Gar1 is an archaeal protein of the H/ACA RNA-protein complex, which converts uridine in RNA to pseudouridine. The site addressed here comprised several of its β-strands and the adjoining loops, offering exposed backbone and a hydrophobic surface bordered by charged residues.

Target sequence: MKRLGKVIHVDNKGNLIVRRESTKEKEVSIKLNSVVMNKNKKKIGKIQDVFGPVKNPYISVRVFKSINNLYKLKNEKVYISGR

Starting minibinder, 74 residues: SNNETVTLRIVEGEDPFVMRGDEALENFVGALTPDEIRALMREFSELKKNAPPESKRKYRRALEIRREILAAKQ

Predicted complex (target, then binder):
Amino acid sequence: MKRLGKVIHVDNKGNLIVRRESTKEKEVSIKLNSVVMNKNKKKIGKIQDVFGPVKNPYISVRVFKSINNLYKLKNEKVYISGR
Amino acid sequence: SNNETVTLRIVEGEDPFVMRGDEALENFVGALTPDEIRALMREFSELKKNAPPESKRKYRRALEIRREILAAKQ
Repeated sequence: MKRLGKVIHVDNKGNLIVRRESTKEKEVSIKLNSVVMNKNKKKIGKIQDVFGPVKNPYISVRVFKSINNLYKLKNEKVYISGR
Repeated sequence: SNNETVTLRIVEGEDPFVMRGDEALENFVGALTPDEIRALMREFSELKKNAPPESKRKYRRALEIRREILAAKQ
């Protein structure tokens, strides 16, 4: 698994907002619709969009209907499949 | 398309902001408290010195509109 960032908020439509960590790389690719997981590989949702600063962007994650207590996820680290 | 790859280039002198995600930005800002909006405005102000005018308007406008809405509710 590759670390995506930390959940910092729930937006007004029930999406998770993940703040991606700053990188020293000159180019970063974010694949929309990638499955987002917690540290235990539980699937949480899919990447919906990206906005904000290019060095440290915000990532909107559409949450699967099976996921409960979204606000409980704040400050949790989340991951995508590494390759 | 939802399957597309967003490439972020971190280049000195180029736009420091992602030029997509207008709806996601609005939904995020719509959930923020006045203090959180002020903190974001401060962060974005530090970045906007090198941003094109369109990016400056987009990010400043979304935050200022939300702040005004919250102030009017008090």

Nothing was measured in the laboratory; all structures and outcomes came from computational prediction.

In the starting model, the binder's strand paired with the target's backbone from Lys26 to Leu32, and the following loop ran along target Val50 to Val54. Its first two helices covered the surface around target His9, Phe51 and Tyr58. Each round applied mutations to the best design so far, called the baseline.

In round 1, Asp15Thr/Gly30Arg increased predicted affinity and became the baseline. In the binder's first helix, Gly30 had only grazed target Asn12, whereas arginine rested against it. Loop position 15 made marginal contact with target Val54 both before and after. The added packing offered a plausible explanation, although neither mutation was tested alone.

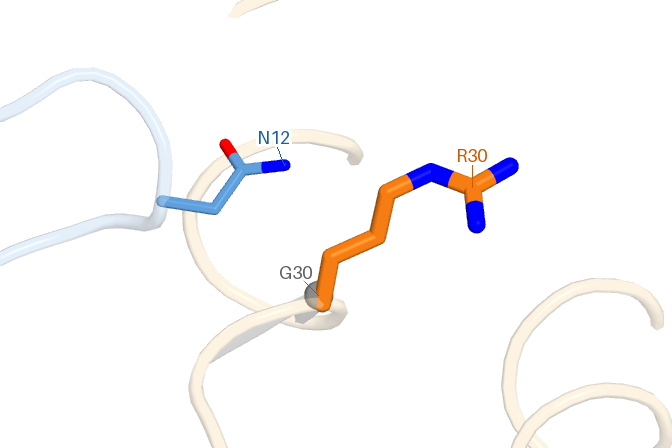
Gly30Arg beside target Asn12, with the old residue in gray, the new side chain in orange and the target in blue. Only one of the repeated predictions is pictured each time, with dashes for its possible hydrogen bonds; the text counts only contacts that most of the models share.

Round 2, Asn3Met/Glu36Asn, was predicted to bind far worse and was discarded. Near the binder's amino terminus, methionine turned a glancing contact with target Asn33 into packing. In the second helix, Glu36 had formed a hydrogen bond with target His9, while the shorter, neutral asparagine found no stable partner. Either that loss or a nonpolar side chain beside polar Asn33 could have contributed.

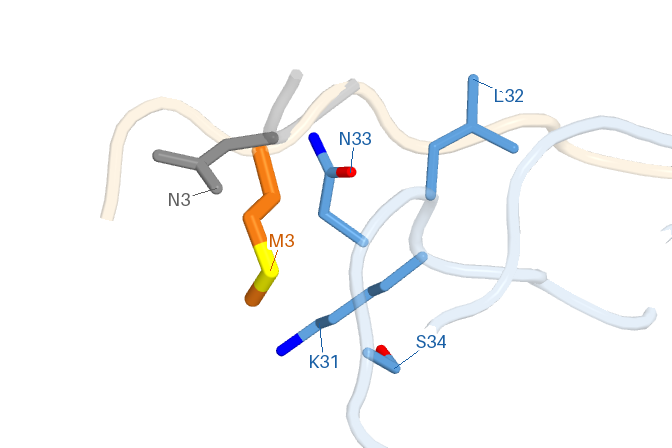
Asn3Met with target Lys31, Leu32, Asn33 and Ser34.

With Val6Ala/Leu8Val in round 3, predicted affinity decreased, so the baseline stood. Binder Val6 and Leu8 had made backbone hydrogen bonds to target Ile30 and Val28. Their replacements paired with target Leu32 and Ile30 instead, while binder Ile10 took over Val28 and binder Glu4 lost Leu32. The strand had slipped by two residues. This suggested that the larger side chains, which had reached target Val50 and Pro57, helped set its register.

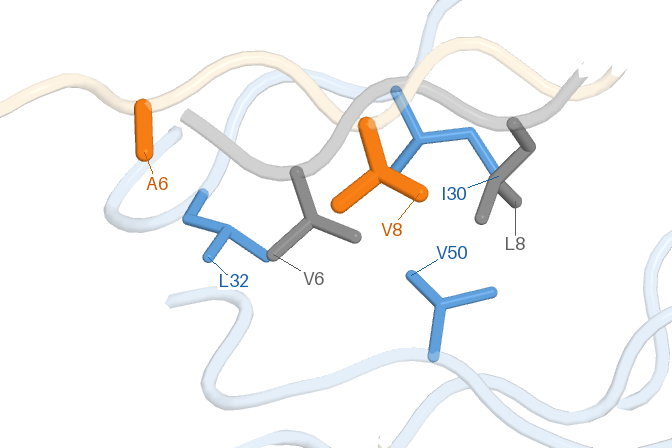
Val6Ala/Leu8Val with target Ile30, Leu32 and Val50, the earlier binder superposed on the new pose.

Ile10Met/Ala31Gly/Glu43Lys, in round 4, was expected to hurt and was set aside. Methionine preserved the contacts of loop position 10, but glycine in the first helix gave up packing against target Asp11 and Asn12 for a backbone hydrogen bond to His9. In the second helix, Glu43 had formed a salt bridge with target Arg19 and a hydrogen bond with Tyr58. Lysine put a positive charge beside that arginine, a likely cost, though not one isolated here.

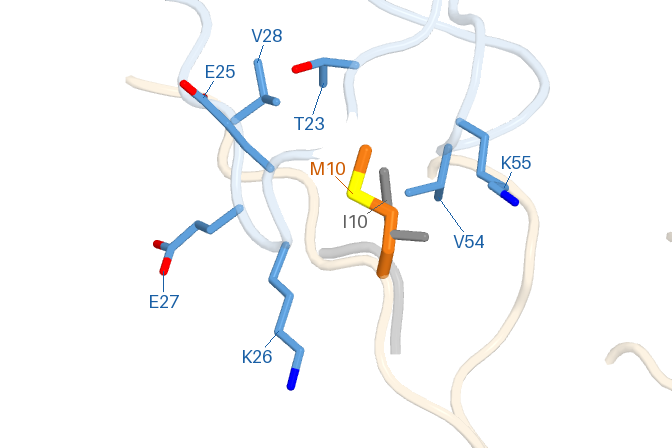
Ile10Met amid target residues including Lys26, Val54 and Lys55.

Round 5 introduced Glu4Gln/Val18Leu, which was predicted to bind worse and was not kept. Glutamine, just before the strand, retained the contacts with target Leu32. In the loop after the strand, Leu18 still met target Val50, Phe51 and Val54 and hydrogen-bonded to Gly52, but no longer packed against that glycine. Binder Ile10 also lost packing with target Lys26. The larger leucine may have fitted less snugly.

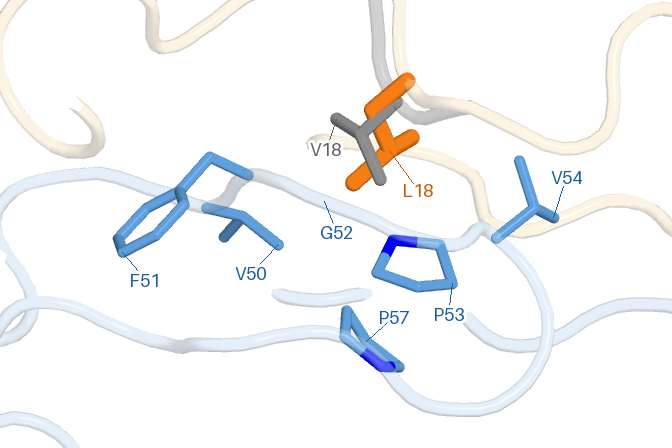
Val18Leu with target Val50 through Val54 and Pro57.

Predicted affinity was essentially unchanged by Ile10Tyr/Pro16Asn in round 6, and the baseline remained. These loop positions kept their backbone hydrogen bonds to target Lys26 and Val54, respectively, and asparagine added packing against Val54. Reliance on the backbone probably explained the tolerance. The bond between binder Glu36 and target His9 also disappeared, making its loss a doubtful sole explanation for round 2.

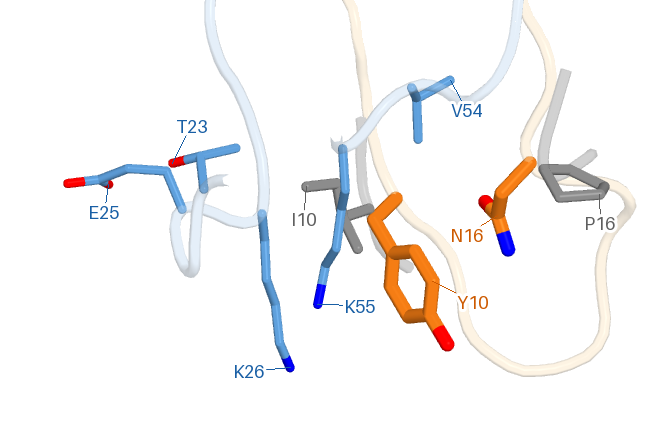
Ile10Tyr/Pro16Asn near target Lys26, Val54 and Lys55.

In round 7, Thr7Lys/Val18Gln sharply decreased predicted affinity and was rejected. The variant could not be placed reliably, so its contacts were unknown. Strand residue Thr7 had lain against target Glu27, and Val18 against the hydrophobic patch around target Val50 and Phe51. Burying a polar amide there would plausibly be costly, although the lysine might also have mattered.

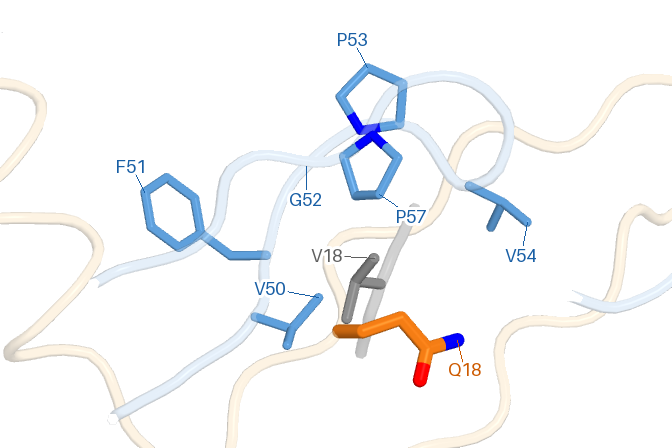
Val18Gln shown with target Val50 through Val54 and Pro57.

Glu4Arg/Pro16Lys, in round 8, was predicted to bind better and was carried forward. Arg4 kept the backbone hydrogen bond to target Leu32 but lost the packing there, while Lys16 added packing to its bond with target Val54. Nearby, binder Phe17 settled against target Gly52 and Pro53, and binder Leu8 reached Val54. A better-seated loop may have outweighed losses elsewhere, including the contact of binder Leu40 with target Tyr58.

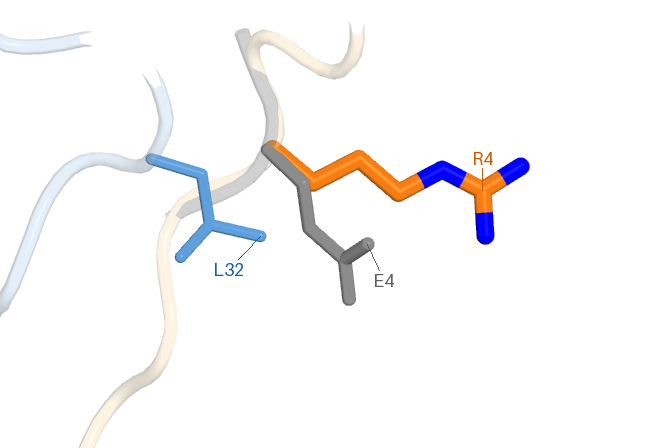
Glu4Arg beside target Leu32.

Round 9 combined Thr5Gln/Thr7Met/Arg30Asn, which was expected to hurt greatly and was dropped. No dependable arrangement of the complex emerged. The two strand threonines had contacted target Ser29 and Glu27, and Arg30 had contacted target Asn12. Because β-branched residues favor extended backbone, replacing both threonines may have destabilized the strand.

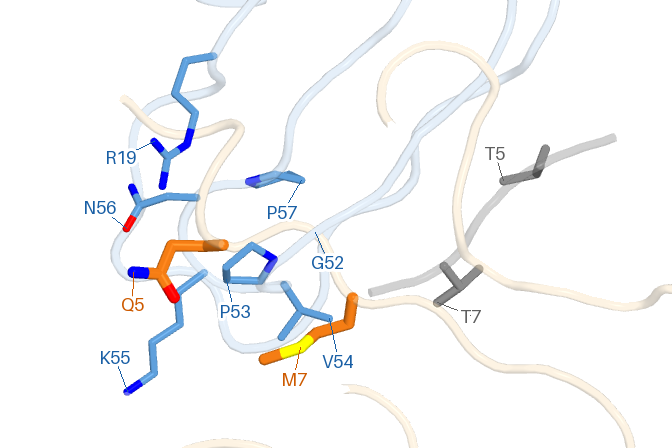
Thr5Gln/Thr7Met superposed on the baseline pose, with target Arg19 and Gly52 through Pro57.

A large decrease in predicted affinity followed Arg30Gly/Phe44Trp in round 10, leaving the baseline in place. Glycine surrendered most of the contact with target Asn12. In the second helix, Phe44 had covered target Pro53 and Tyr58; tryptophan kept Tyr58 but met Gly52 in place of Pro53. The bulkier ring may have suited this surface poorly, though the pair alone could not settle the cause.

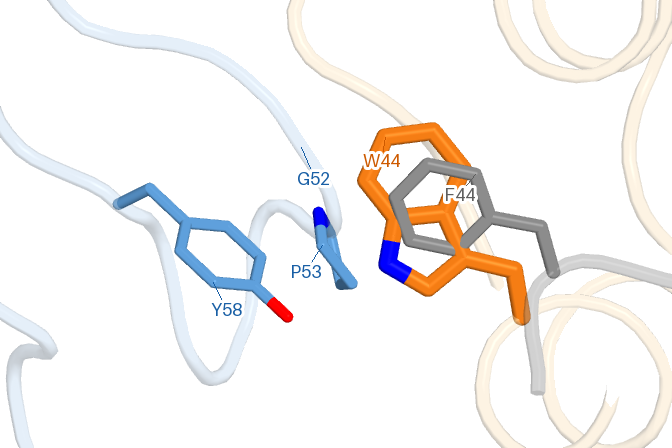
Phe44Trp with target Gly52, Pro53 and Tyr58.

Round 11, Thr15Asp/Arg30Gly/Arg66Ala, was expected to help and became the baseline. Thr15 had lacked a stable partner, whereas the restored aspartate formed a salt bridge with target Lys55, one absent from the starting model. Gly30 again only brushed target Asn12, and position 66 in the third helix had no lasting target contact in either form. The salt bridge was the most visible candidate for the gain. Glycine's presence in an improved design also pointed to tryptophan as the likelier problem in round 10.

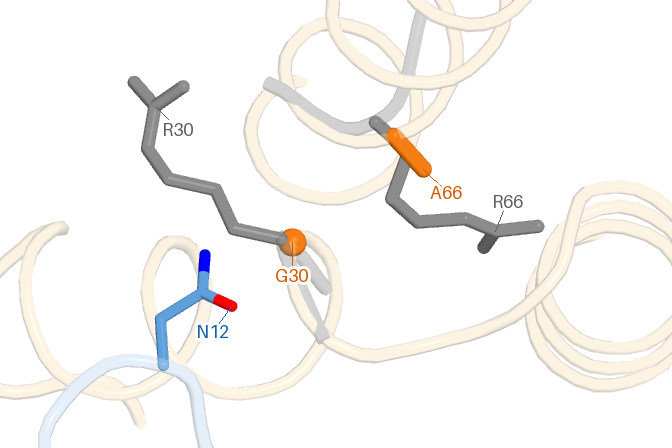
Arg30Gly/Arg66Ala, with target Asn12.

Lys16Asp/Lys48Glu was predicted to bind about as well as the baseline in round 12 and was not adopted. Aspartate kept both the backbone hydrogen bond and the packing with target Val54, while position 48 in the second helix stayed out of steady contact. Charge therefore appeared unimportant at position 16.

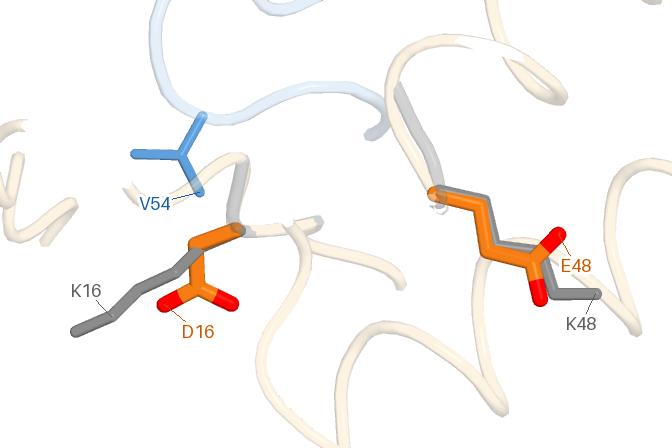
Lys16Asp/Lys48Glu, with target Val54.

In round 13, Arg4Ile/Val6Leu was predicted to bind much worse and was abandoned. The model gave no trustworthy placement. Arg4 had contributed a backbone hydrogen bond to target Leu32, while Val6 had paired with target Ile30 and fitted against Leu32 and Val50. Together with round 3, this hinted that position 6 needed valine's size and shape, though neither replacement was tested alone.

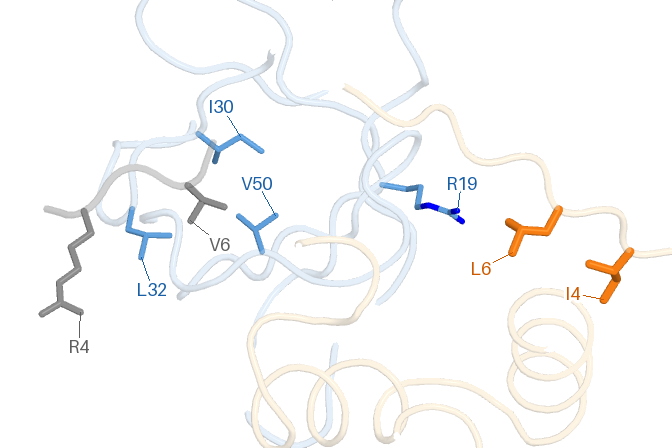
Arg4Ile/Val6Leu superposed on the baseline pose, with target Arg19, Ile30, Leu32 and Val50.

Arg4Trp/Phe17Met/Val18His decreased predicted affinity steeply in round 14 and went no further. The binder's position was too uncertain to assign new contacts. The mutations added bulk at the position facing target Leu32, removed the ring that had covered target Gly52 and Pro53, and replaced the valine on the hydrophobic patch with a larger, polar residue. Any of these could have contributed.

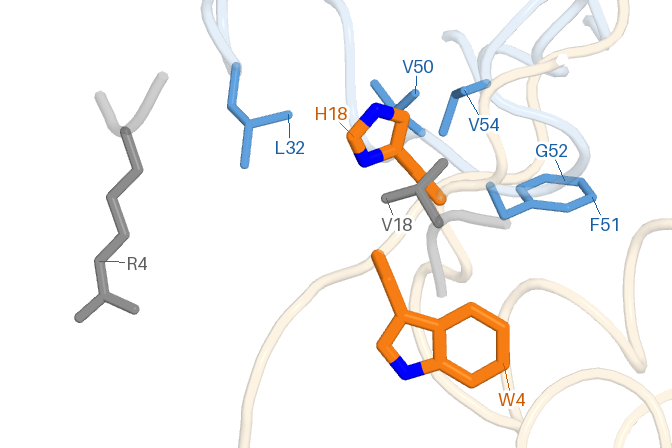
Arg4Trp/Val18His superposed on the baseline pose, with target Leu32, Val50, Phe51, Gly52 and Val54.

Round 15, Thr5Val/Lys16Pro, was expected neither to help nor to hurt, and the baseline was retained. Valine, β-branched like threonine, kept the contact with target Ser29 and added Lys31. Proline preserved both interactions with target Val54, again suggesting that lysine itself was dispensable.

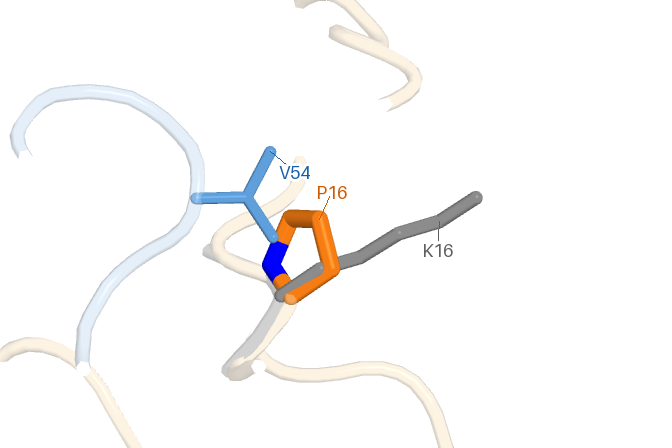
Lys16Pro beside target Val54.

With Arg4Gln/Leu40Val in round 16, predicted affinity held about level, so the pair was not kept. Glutamine maintained the backbone hydrogen bond to target Leu32. In the second helix, the shorter valine scarcely reached target Tyr58, against which leucine had packed, implying that this contact was a minor one.

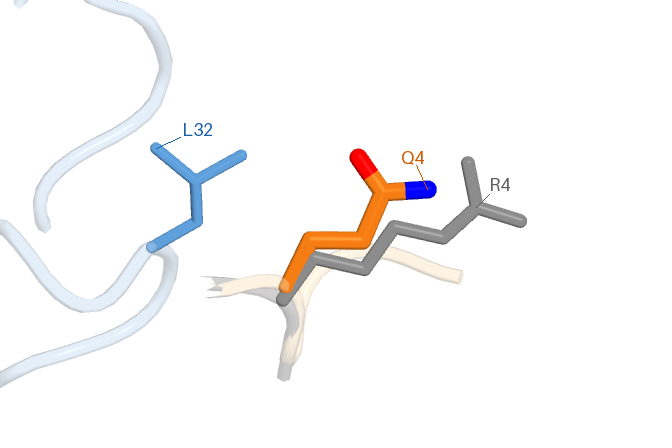
Arg4Gln beside target Leu32.

Thr5Tyr/Phe17Leu, in round 17, was predicted to bind far worse and was discarded. Without a reliable model of the complex, only the former contacts offered clues. Tyrosine replaced a small β-branched residue beside target Ser29, and leucine removed the aromatic face lying on target Gly52 and Pro53. Aromatic rings often pack well against proline, so either change could have been costly.

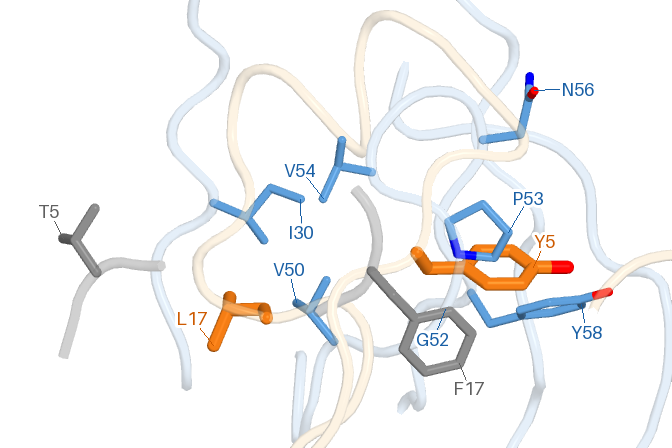
Thr5Tyr/Phe17Leu superposed on the baseline pose, with target residues including Ile30, Gly52, Pro53 and Tyr58.

The best design was that of round 11, which was predicted to bind far better than the start, with a confidently modelled interface. Both round 1 mutations had reverted, leaving Glu4Arg/Pro16Lys/Arg66Ala as the net change.

Final sequence: SNNRTVTLRIVEGEDKFVMRGDEALENFVGALTPDEIRALMREFSELKKNAPPESKRKYRRALEIAREILAAKQ

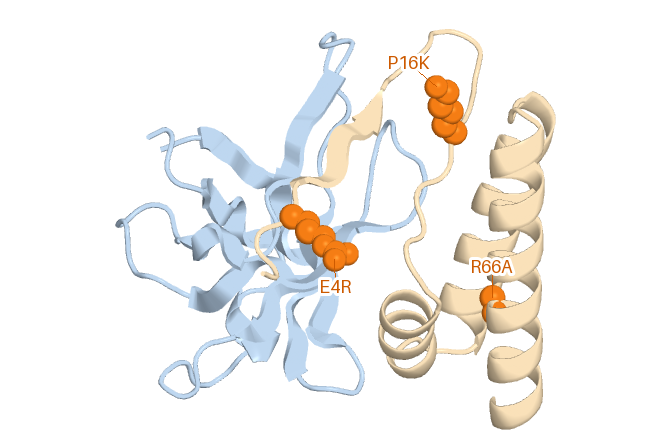
The final complex, with the target in pale blue, the binder in pale orange and the Glu4Arg/Pro16Lys/Arg66Ala side chains as orange spheres.

Because mutations always came in groups, the preferences of single positions remained inferences. The predictions favored a binder strand paired with target Lys26 to Leu32, held in register by Val6 and Leu8, with small β-branched residues at positions 5 and 7. In the following loop they favored compact, nonpolar Val18 against target Val50, Phe51 and Val54, and aromatic Phe17 over Gly52 and Pro53. From the helices, binder Phe44 covered target Pro53 and Tyr58, while binder Phe28, never varied, lay on target Ile17, Phe51 and Tyr58.

Around this core, the favored design matched charges: binder Asp15 with target Lys55, Glu43 with Arg19, and the untested Arg9 and Arg20 with Glu27 and Asp49. Binder positions 10 and 16, bonded through their backbone, accepted quite different side chains, and position 4 accepted long polar ones. The changes to avoid, by these predictions, were resizing Val6, placing larger or polar residues at 18, removing the ring at 17, enlarging it at 44, setting a positive charge beside target Arg19, and making the Asn3Met/Glu36Asn pair.